User: The target is a bacterial aldo/keto reductase.

Target sequence: MEDFIKLNDGSMMPRLGQGTWYMGEDKNKRADEIASLRLGIELGMTLIDTAEMYGEGLSEELIGEAIKDINRENLFIVSKVYPHNAGRRNIFNSCKKSLAKLGTDYLDMYLLHWRGRVPLSETVACMEELKKEGLIRNWGVSNFDTDDMEELLSVPLGKNCRVNQVLNKIATR

Starting minibinder: MTEEEKEIVEEVERFLKNAYPELLEFLKKNPDLRHFHFTSAANGRSATLTLYEDGSYEIELIR

Computed backbone of the complex, before any changes:
Amino acid sequence: MEDFIKLNDGSMMPRLGQGTWYMGEDKNKRADEIASLRLGIELGMTLIDTAEMYGEGLSEELIGEAIKDINRENLFIVSKVYPHNAGRRNIFNSCKKSLAKLGTDYLDMYLLHWRGRVPLSETVACMEELKKEGLIRNWGVSNFDTDDMEELLSVPLGKNCRVNQVLNKIATR
Amino acid sequence: MTEEEKEIVEEVERFLKNAYPELLEFLKKNPDLRHFHFTSAANGRSATLTLYEDGSYEIELIR
Repeated sequence: MEDFIKLNDGSMMPRLGQGTWYMGEDKNKRADEIASLRLGIELGMTLIDTAEMYGEGLSEELIGEAIKDINRENLFIVSKVYPHNAGRRNIFNSCKKSLAKLGTDYLDMYLLHWRGRVPLSETVACMEELKKEGLIRNWGVSNFDTDDMEELLSVPLGKNCRVNQVLNKIATR
Repeated sequence: MTEEEKEIVEEVERFLKNAYPELLEFLKKNPDLRHFHFTSAANGRSATLTLYEDGSYEIELIR
């Protein structure tokens, strides 16, 4: 139990995952990075944390290669969308590009990477549509401060946000 | 160290307790691959584990 968080759809999210923010950018390290991901999965680190931003998409491509022969049901894949892509115009395309690079039909968790200029009501509506269509299981946000979270909770279905992944959370507490 | 920083360090060390022999064996076969990167799903903090050939290790928090 200490190693998992239970989500509202009954699924379990691993507490500790493998970060990939540095992966895919150096061809000389690619084979080693793939081996590291696979070892981590074998050892129980089955949450893979990536983003469309990482390596300008190269991180997602590297992960897709690393996991191609692994049972998708054993993995918990988190990716993130740029704020400027988090609206009705771009979010479906961005999500599908991430899925294609990862070689999978769905994300376990899709995060708005940080607050941008797209209205939160629009982003939330889009996230709920992605979930309804089965492209993502759940969604959340990242790097939201208290004011951002209050605004998010005020829009329709904003309460369905499952995660706020905050790197500087300590500075706001 | 903050509570979130303490939490990810504890999570990584718990992983190490169970995985240490396999990680050392892996390092023997892949000597250039001694850095492992982790993130906490609970708080979003990240850390790098560096594993040395003598079995010692370092955990570095990502800012």

All structures and outcomes here are computed predictions, not assay measurements. What does the binder change N30→R/L33→A/T39→I/I62→V do?

Reply: It ranks far better and becomes the running best. R30 gains a salt bridge with target D32, while the smaller A33 still touches D32 but leaves target A35 and S36. I39 keeps the backbone hydrogen bond to target G17, and V62 stays against target W21. The new charge pair plausibly helps, though no mutation is isolated.

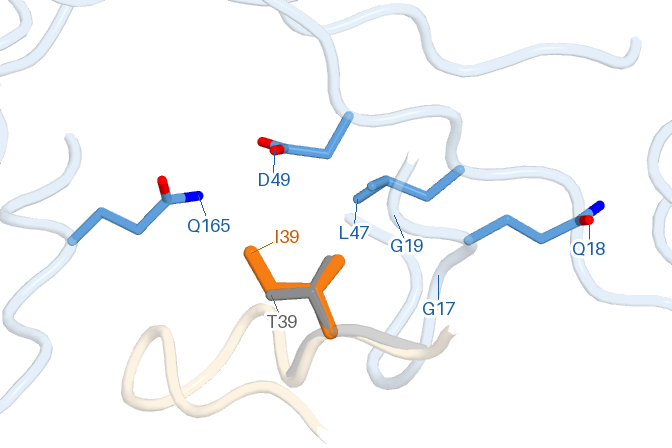
T39→I near target G17 and D49, with the old side chain gray, the new one orange and target residues blue. Only one of the repeated predictions is pictured each time, with dashes for its possible hydrogen bonds; a bond that most other predictions lack is treated as absent in the text.

User: What about R14→E/R34→K?

Reply: This design is predicted to bind more tightly, and both mutations carry forward. Neither position has a steady partner in the preceding design, and E14 only grazes target M1, so the contacts don't explain the gain.

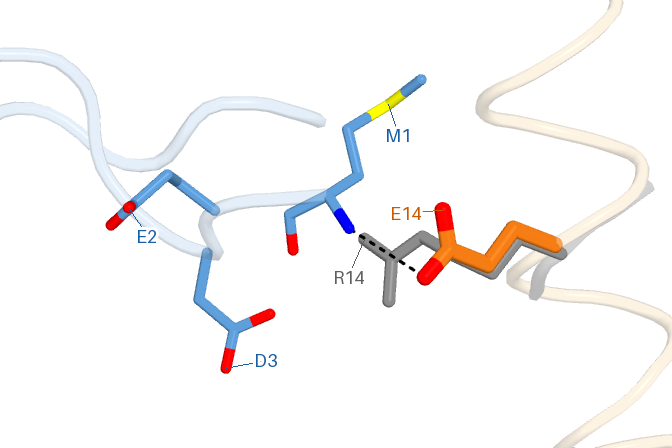
R14→E near target M1 and D3.

User: And R63→Y?

Reply: It ranks about the same, so R63 stays. Tyrosine trades a backbone hydrogen bond to target N168 for packing against target N168, K169 and I170, apparently an even exchange.

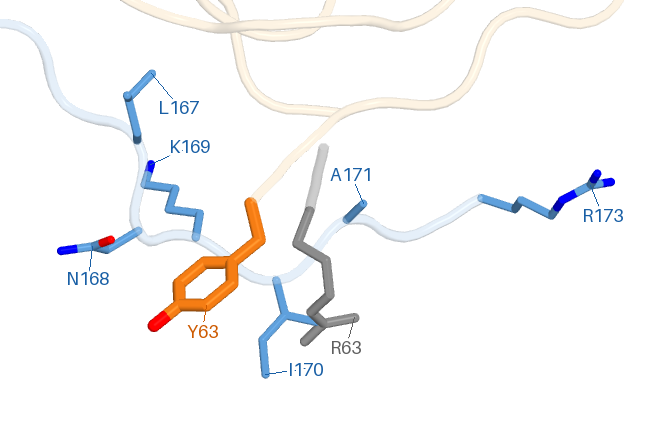
R63→Y near target N168, K169 and I170.

User: How does I39→E/A41→Q fare?

Reply: It ranks far worse, with no reliable placement on the target. In the running best, I39 and A41 form backbone hydrogen bonds with target G17 and R15. Glutamate may be repelled by target D49, and glutamine may crowd target M13.

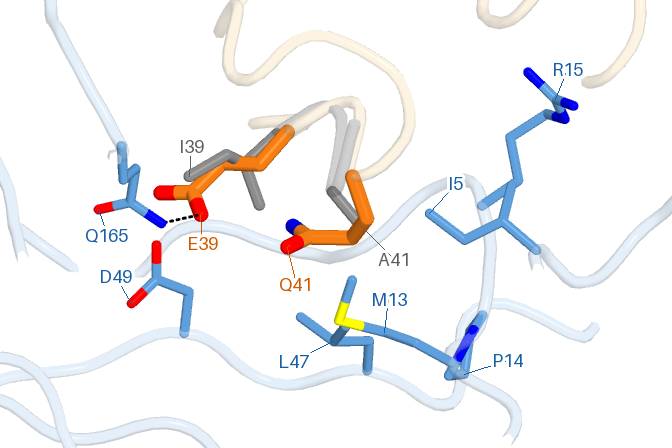
I39→E/A41→Q near target M13, R15 and D49.

User: R30→K/F38→L?

Reply: The calculation strongly disfavors it and finds no convincing bound arrangement. Lysine keeps the charge that pairs with target D32 but changes its geometry, while leucine may cover target L16 and M45 less well than F38. Either could be responsible.

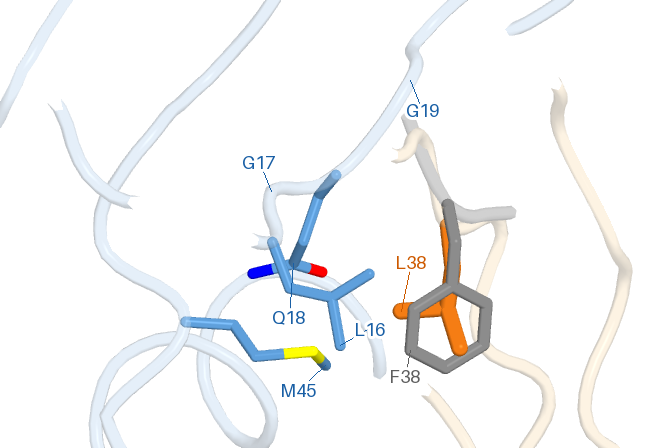
F38→L near target L16 and M45.

User: What happens with E22→M/R30→F/F38→Y/A41→D?

Reply: It is a far poorer predicted binder and docks differently. M22 still meets target L43, but F30 cannot form the salt bridge, Y38 leaves target L16 and M45 for R15, and D41 loses the backbone bond to target R15. Added polarity at binder positions 38 and 41 may suit their largely nonpolar surroundings poorly.

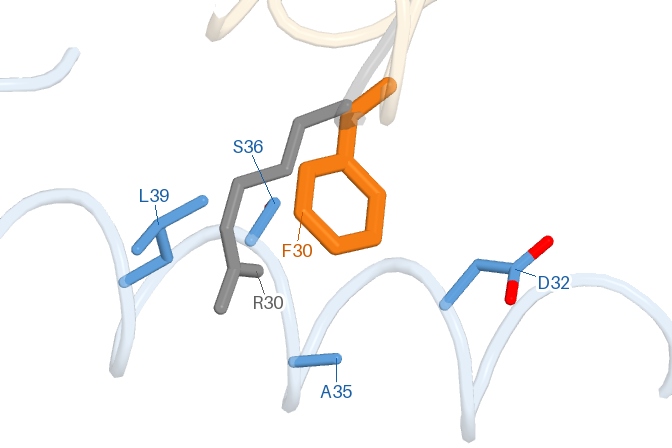
R30→F near target D32 and L39, with the old binder laid onto the new pose.

User: And A19→N/A33→G/S40→N/R63→N?

Reply: Predicted binding is much weaker, and the binder shifts. N19 loses contact with target L43, G33 with target D32, and N63 its backbone bond to target N168, while N40 stays peripheral. Binder A41 also loses its bond to target R15, suggesting several anchors loosen together.

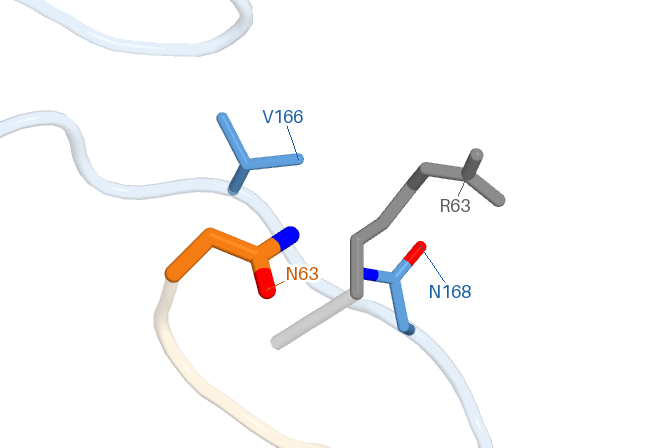
R63→N near target V166 and N168, with the old binder laid onto the new pose.

User: What does F36→L/S46→G do?

Reply: It is predicted to destabilize the complex greatly, leaving no trustworthy pose. F36 only brushes target S36, while S46 rests against target W21. Both lie in binder strands, so the mutations may weaken the binder's own sheet.

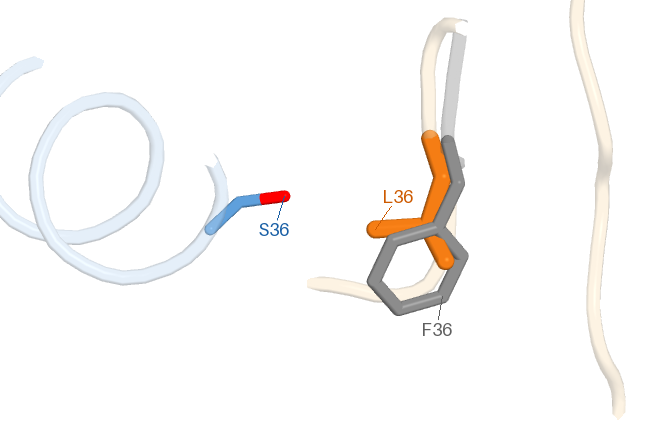
F36→L near target S36, with the variant laid onto the earlier pose.

User: L27→V?

Reply: This ranks better and becomes the running best. Neither side chain at this helix position contacts the target steadily. Elsewhere, binder F15 gains target L16 and binder H37 gains target W21, while R30 leaves target A35. The benefit may be indirect, through repacking within the binder.

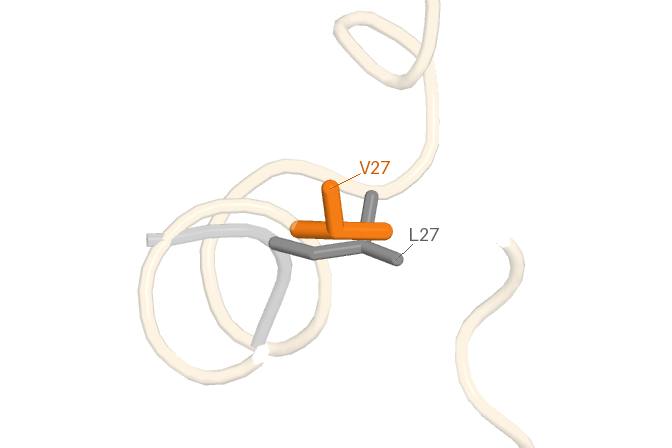
L27→V, with no target residue close enough to draw.

User: How about S40→N/T48→V?

Reply: Predicted binding is essentially unchanged, and neither mutation is kept. N40, like serine, only skims the target, and V48 loses a marginal contact with target W21. Binder A41 swaps some partners with no apparent net benefit.

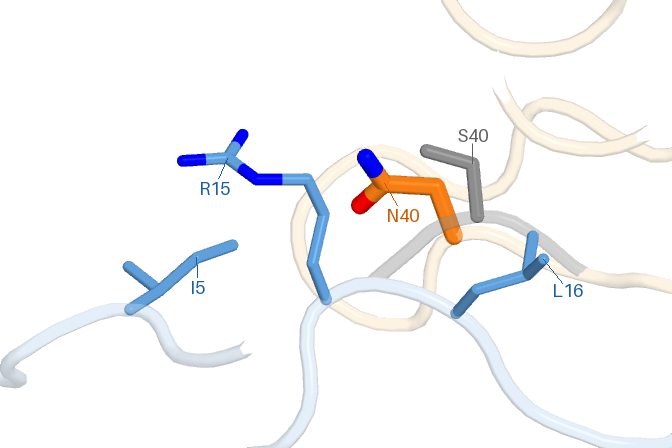
S40→N near target I5, R15 and L16.

User: And A33→L/F38→M/S46→Q/R63→L?

Reply: It ranks far worse, although the mutated positions largely keep their partners and Q46 adds target L167. Binder E11 loses target L16, binder F26 loses target A35 and S36, and binder D32 approaches the like-charged target D32. These indirect changes may account for the drop.

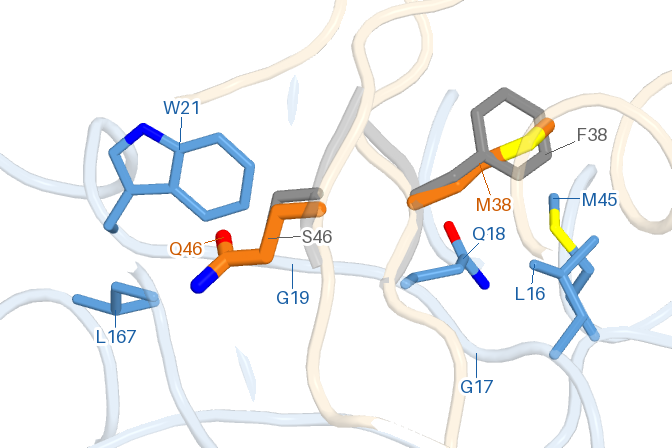
F38→M/S46→Q near target L16, W21, M45 and L167.

User: What about F26→W/R63→M?

Reply: The pair is strongly disfavored. W26 keeps the same partners on the target helix and M63 gains a backbone bond to target V166, but the binder shifts, losing the salt bridge from its E7 to target R15 and packing against target D32 and W21. The larger ring may push it out of place.

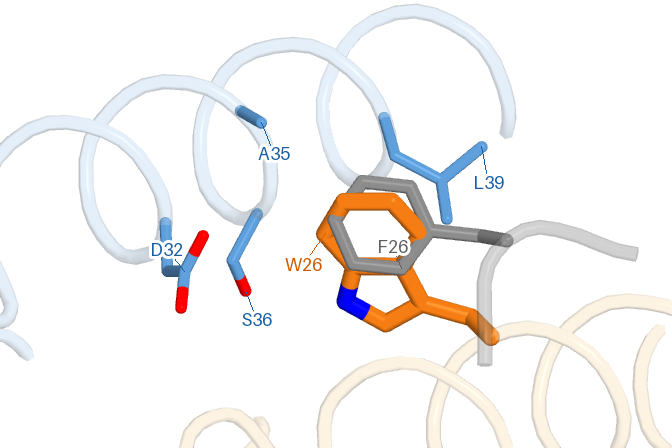
F26→W near target A35, S36 and L39.

User: F15→R/R30→Q?

Reply: This is predicted to bind far more weakly, with no dependable pose. Arginine brings charge to where F15 meets the nonpolar target L16, L43 and M45, and glutamine removes the charge facing target D32. Both could be costly.

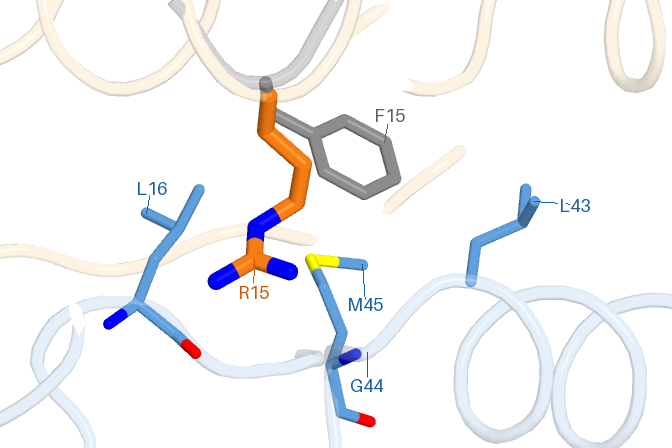
F15→R near target L16, L43 and M45, with the variant laid onto the earlier pose.

User: How does L23→I do?

Reply: It ranks far worse, and the binder can no longer be placed reliably. L23 sits against target L39 and L43. Isoleucine is similarly hydrophobic but branches nearer the backbone, so shape probably matters, for either this contact or the binder's helix.

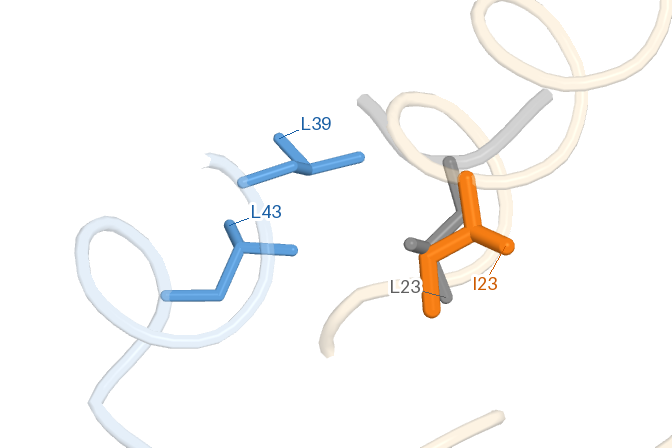
L23→I near target L39 and L43.

User: And E10→I/F26→Y/H37→Y/S46→A?

Reply: It is a much poorer predicted binder, with a shifted pose. Y37 makes its backbone bond to target G17 instead of G19, suggesting the strand slips. Y37 and A46 both lose target W21, Y26 trades target A35 for a hydrogen bond to target S36, and I10 has no steady partner.

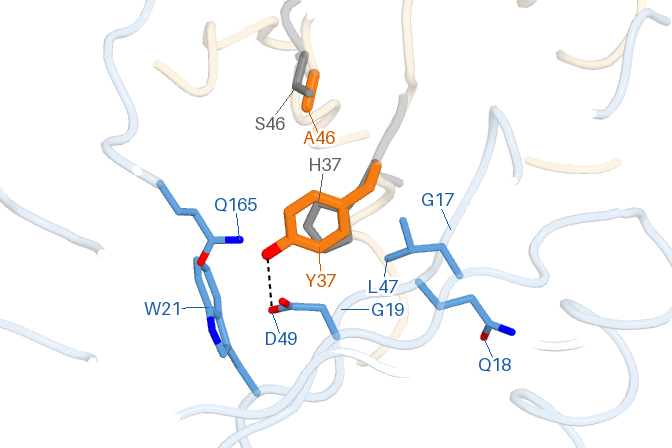
H37→Y/S46→A near target G17, G19 and W21, with the old binder laid onto the new pose.

User: What comes of E10→F/E14→W/F38→S/I39→S?

Reply: The calculation heavily disfavors it and settles on no clear pose. Binder positions 10 and 14 only graze target M1 beforehand, so the likelier cause is that the serines strip away the packing of F38 against target L16 and M45, and of I39 against target G17, D49 and Q165.

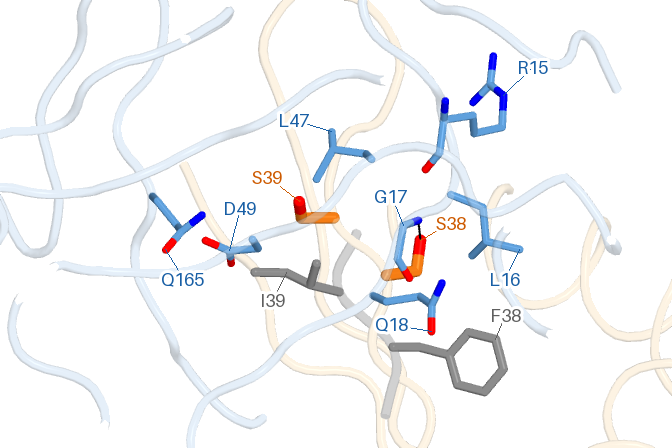
F38→S/I39→S near target L16, G17 and D49.

User: E11→L/E14→R/S40→N/A42→W?

Reply: This is predicted to stabilize the complex and becomes the running best. L11 gives up a salt bridge but still lies against target R15 and L16. R14 hydrogen-bonds to the backbone of target M1, W42 packs against target I5 where alanine hardly reaches, and N40 stays marginal. Extra nonpolar contact may help, but the contributions cannot be separated.

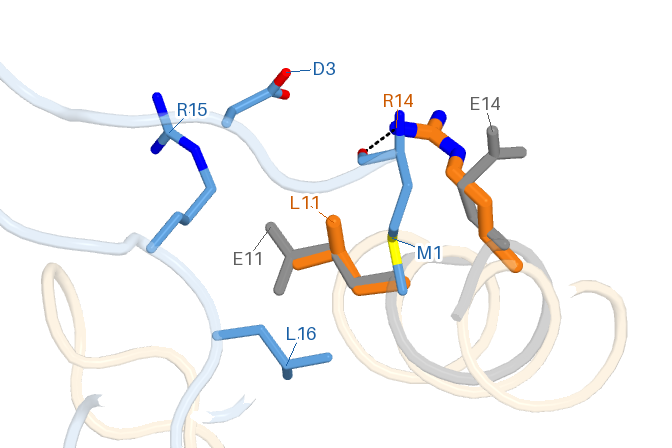
E11→L/E14→R near target M1, R15 and L16.

User: Which design is best overall?

Reply: That running best, which ranks far better than the start and has a confidently predicted interface. It carries E11→L/L27→V/N30→R/L33→A/R34→K/T39→I/S40→N/A42→W/I62→V, with R14 restored.

Final sequence: MTEEEKEIVELVERFLKNAYPELLEFVKKRPDAKHFHFINAWNGRSATLTLYEDGSYEIELVR

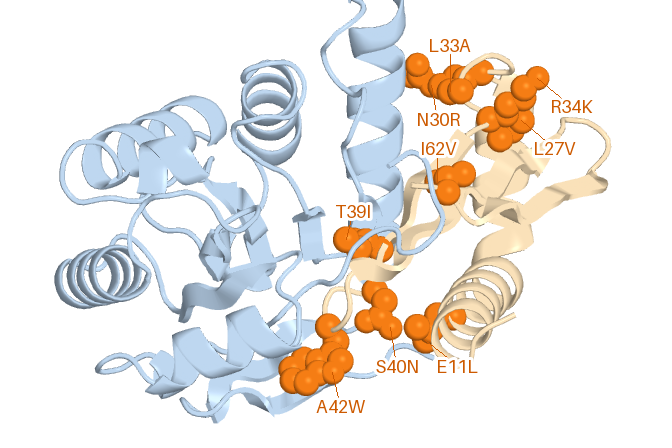
The final complex, with the target pale blue, the binder pale orange and side chains differing from the start as orange spheres.

User: What does this target want from a binder?

Reply: The predictions favor a strand and adjoining loop whose H37, I39 and A41 pair backbone to backbone with target G19, G17 and R15. Beside them, hydrophobic binder F15, L23, F26 and F38 cover target L16, L39, L43 and M45. At the edges, the best design has R30 facing target D32, S46 against target W21, and nonpolar L11 and W42. Away from the interface, valine is favored over leucine at binder position 27.

The clearest thing to avoid is isoleucine at binder position 23. Designs that replace F15, F26, R30 or F38, put acidic or larger polar side chains at 39 or 41, or alter S46 also rank far worse, though always alongside other mutations, so those lessons are less certain.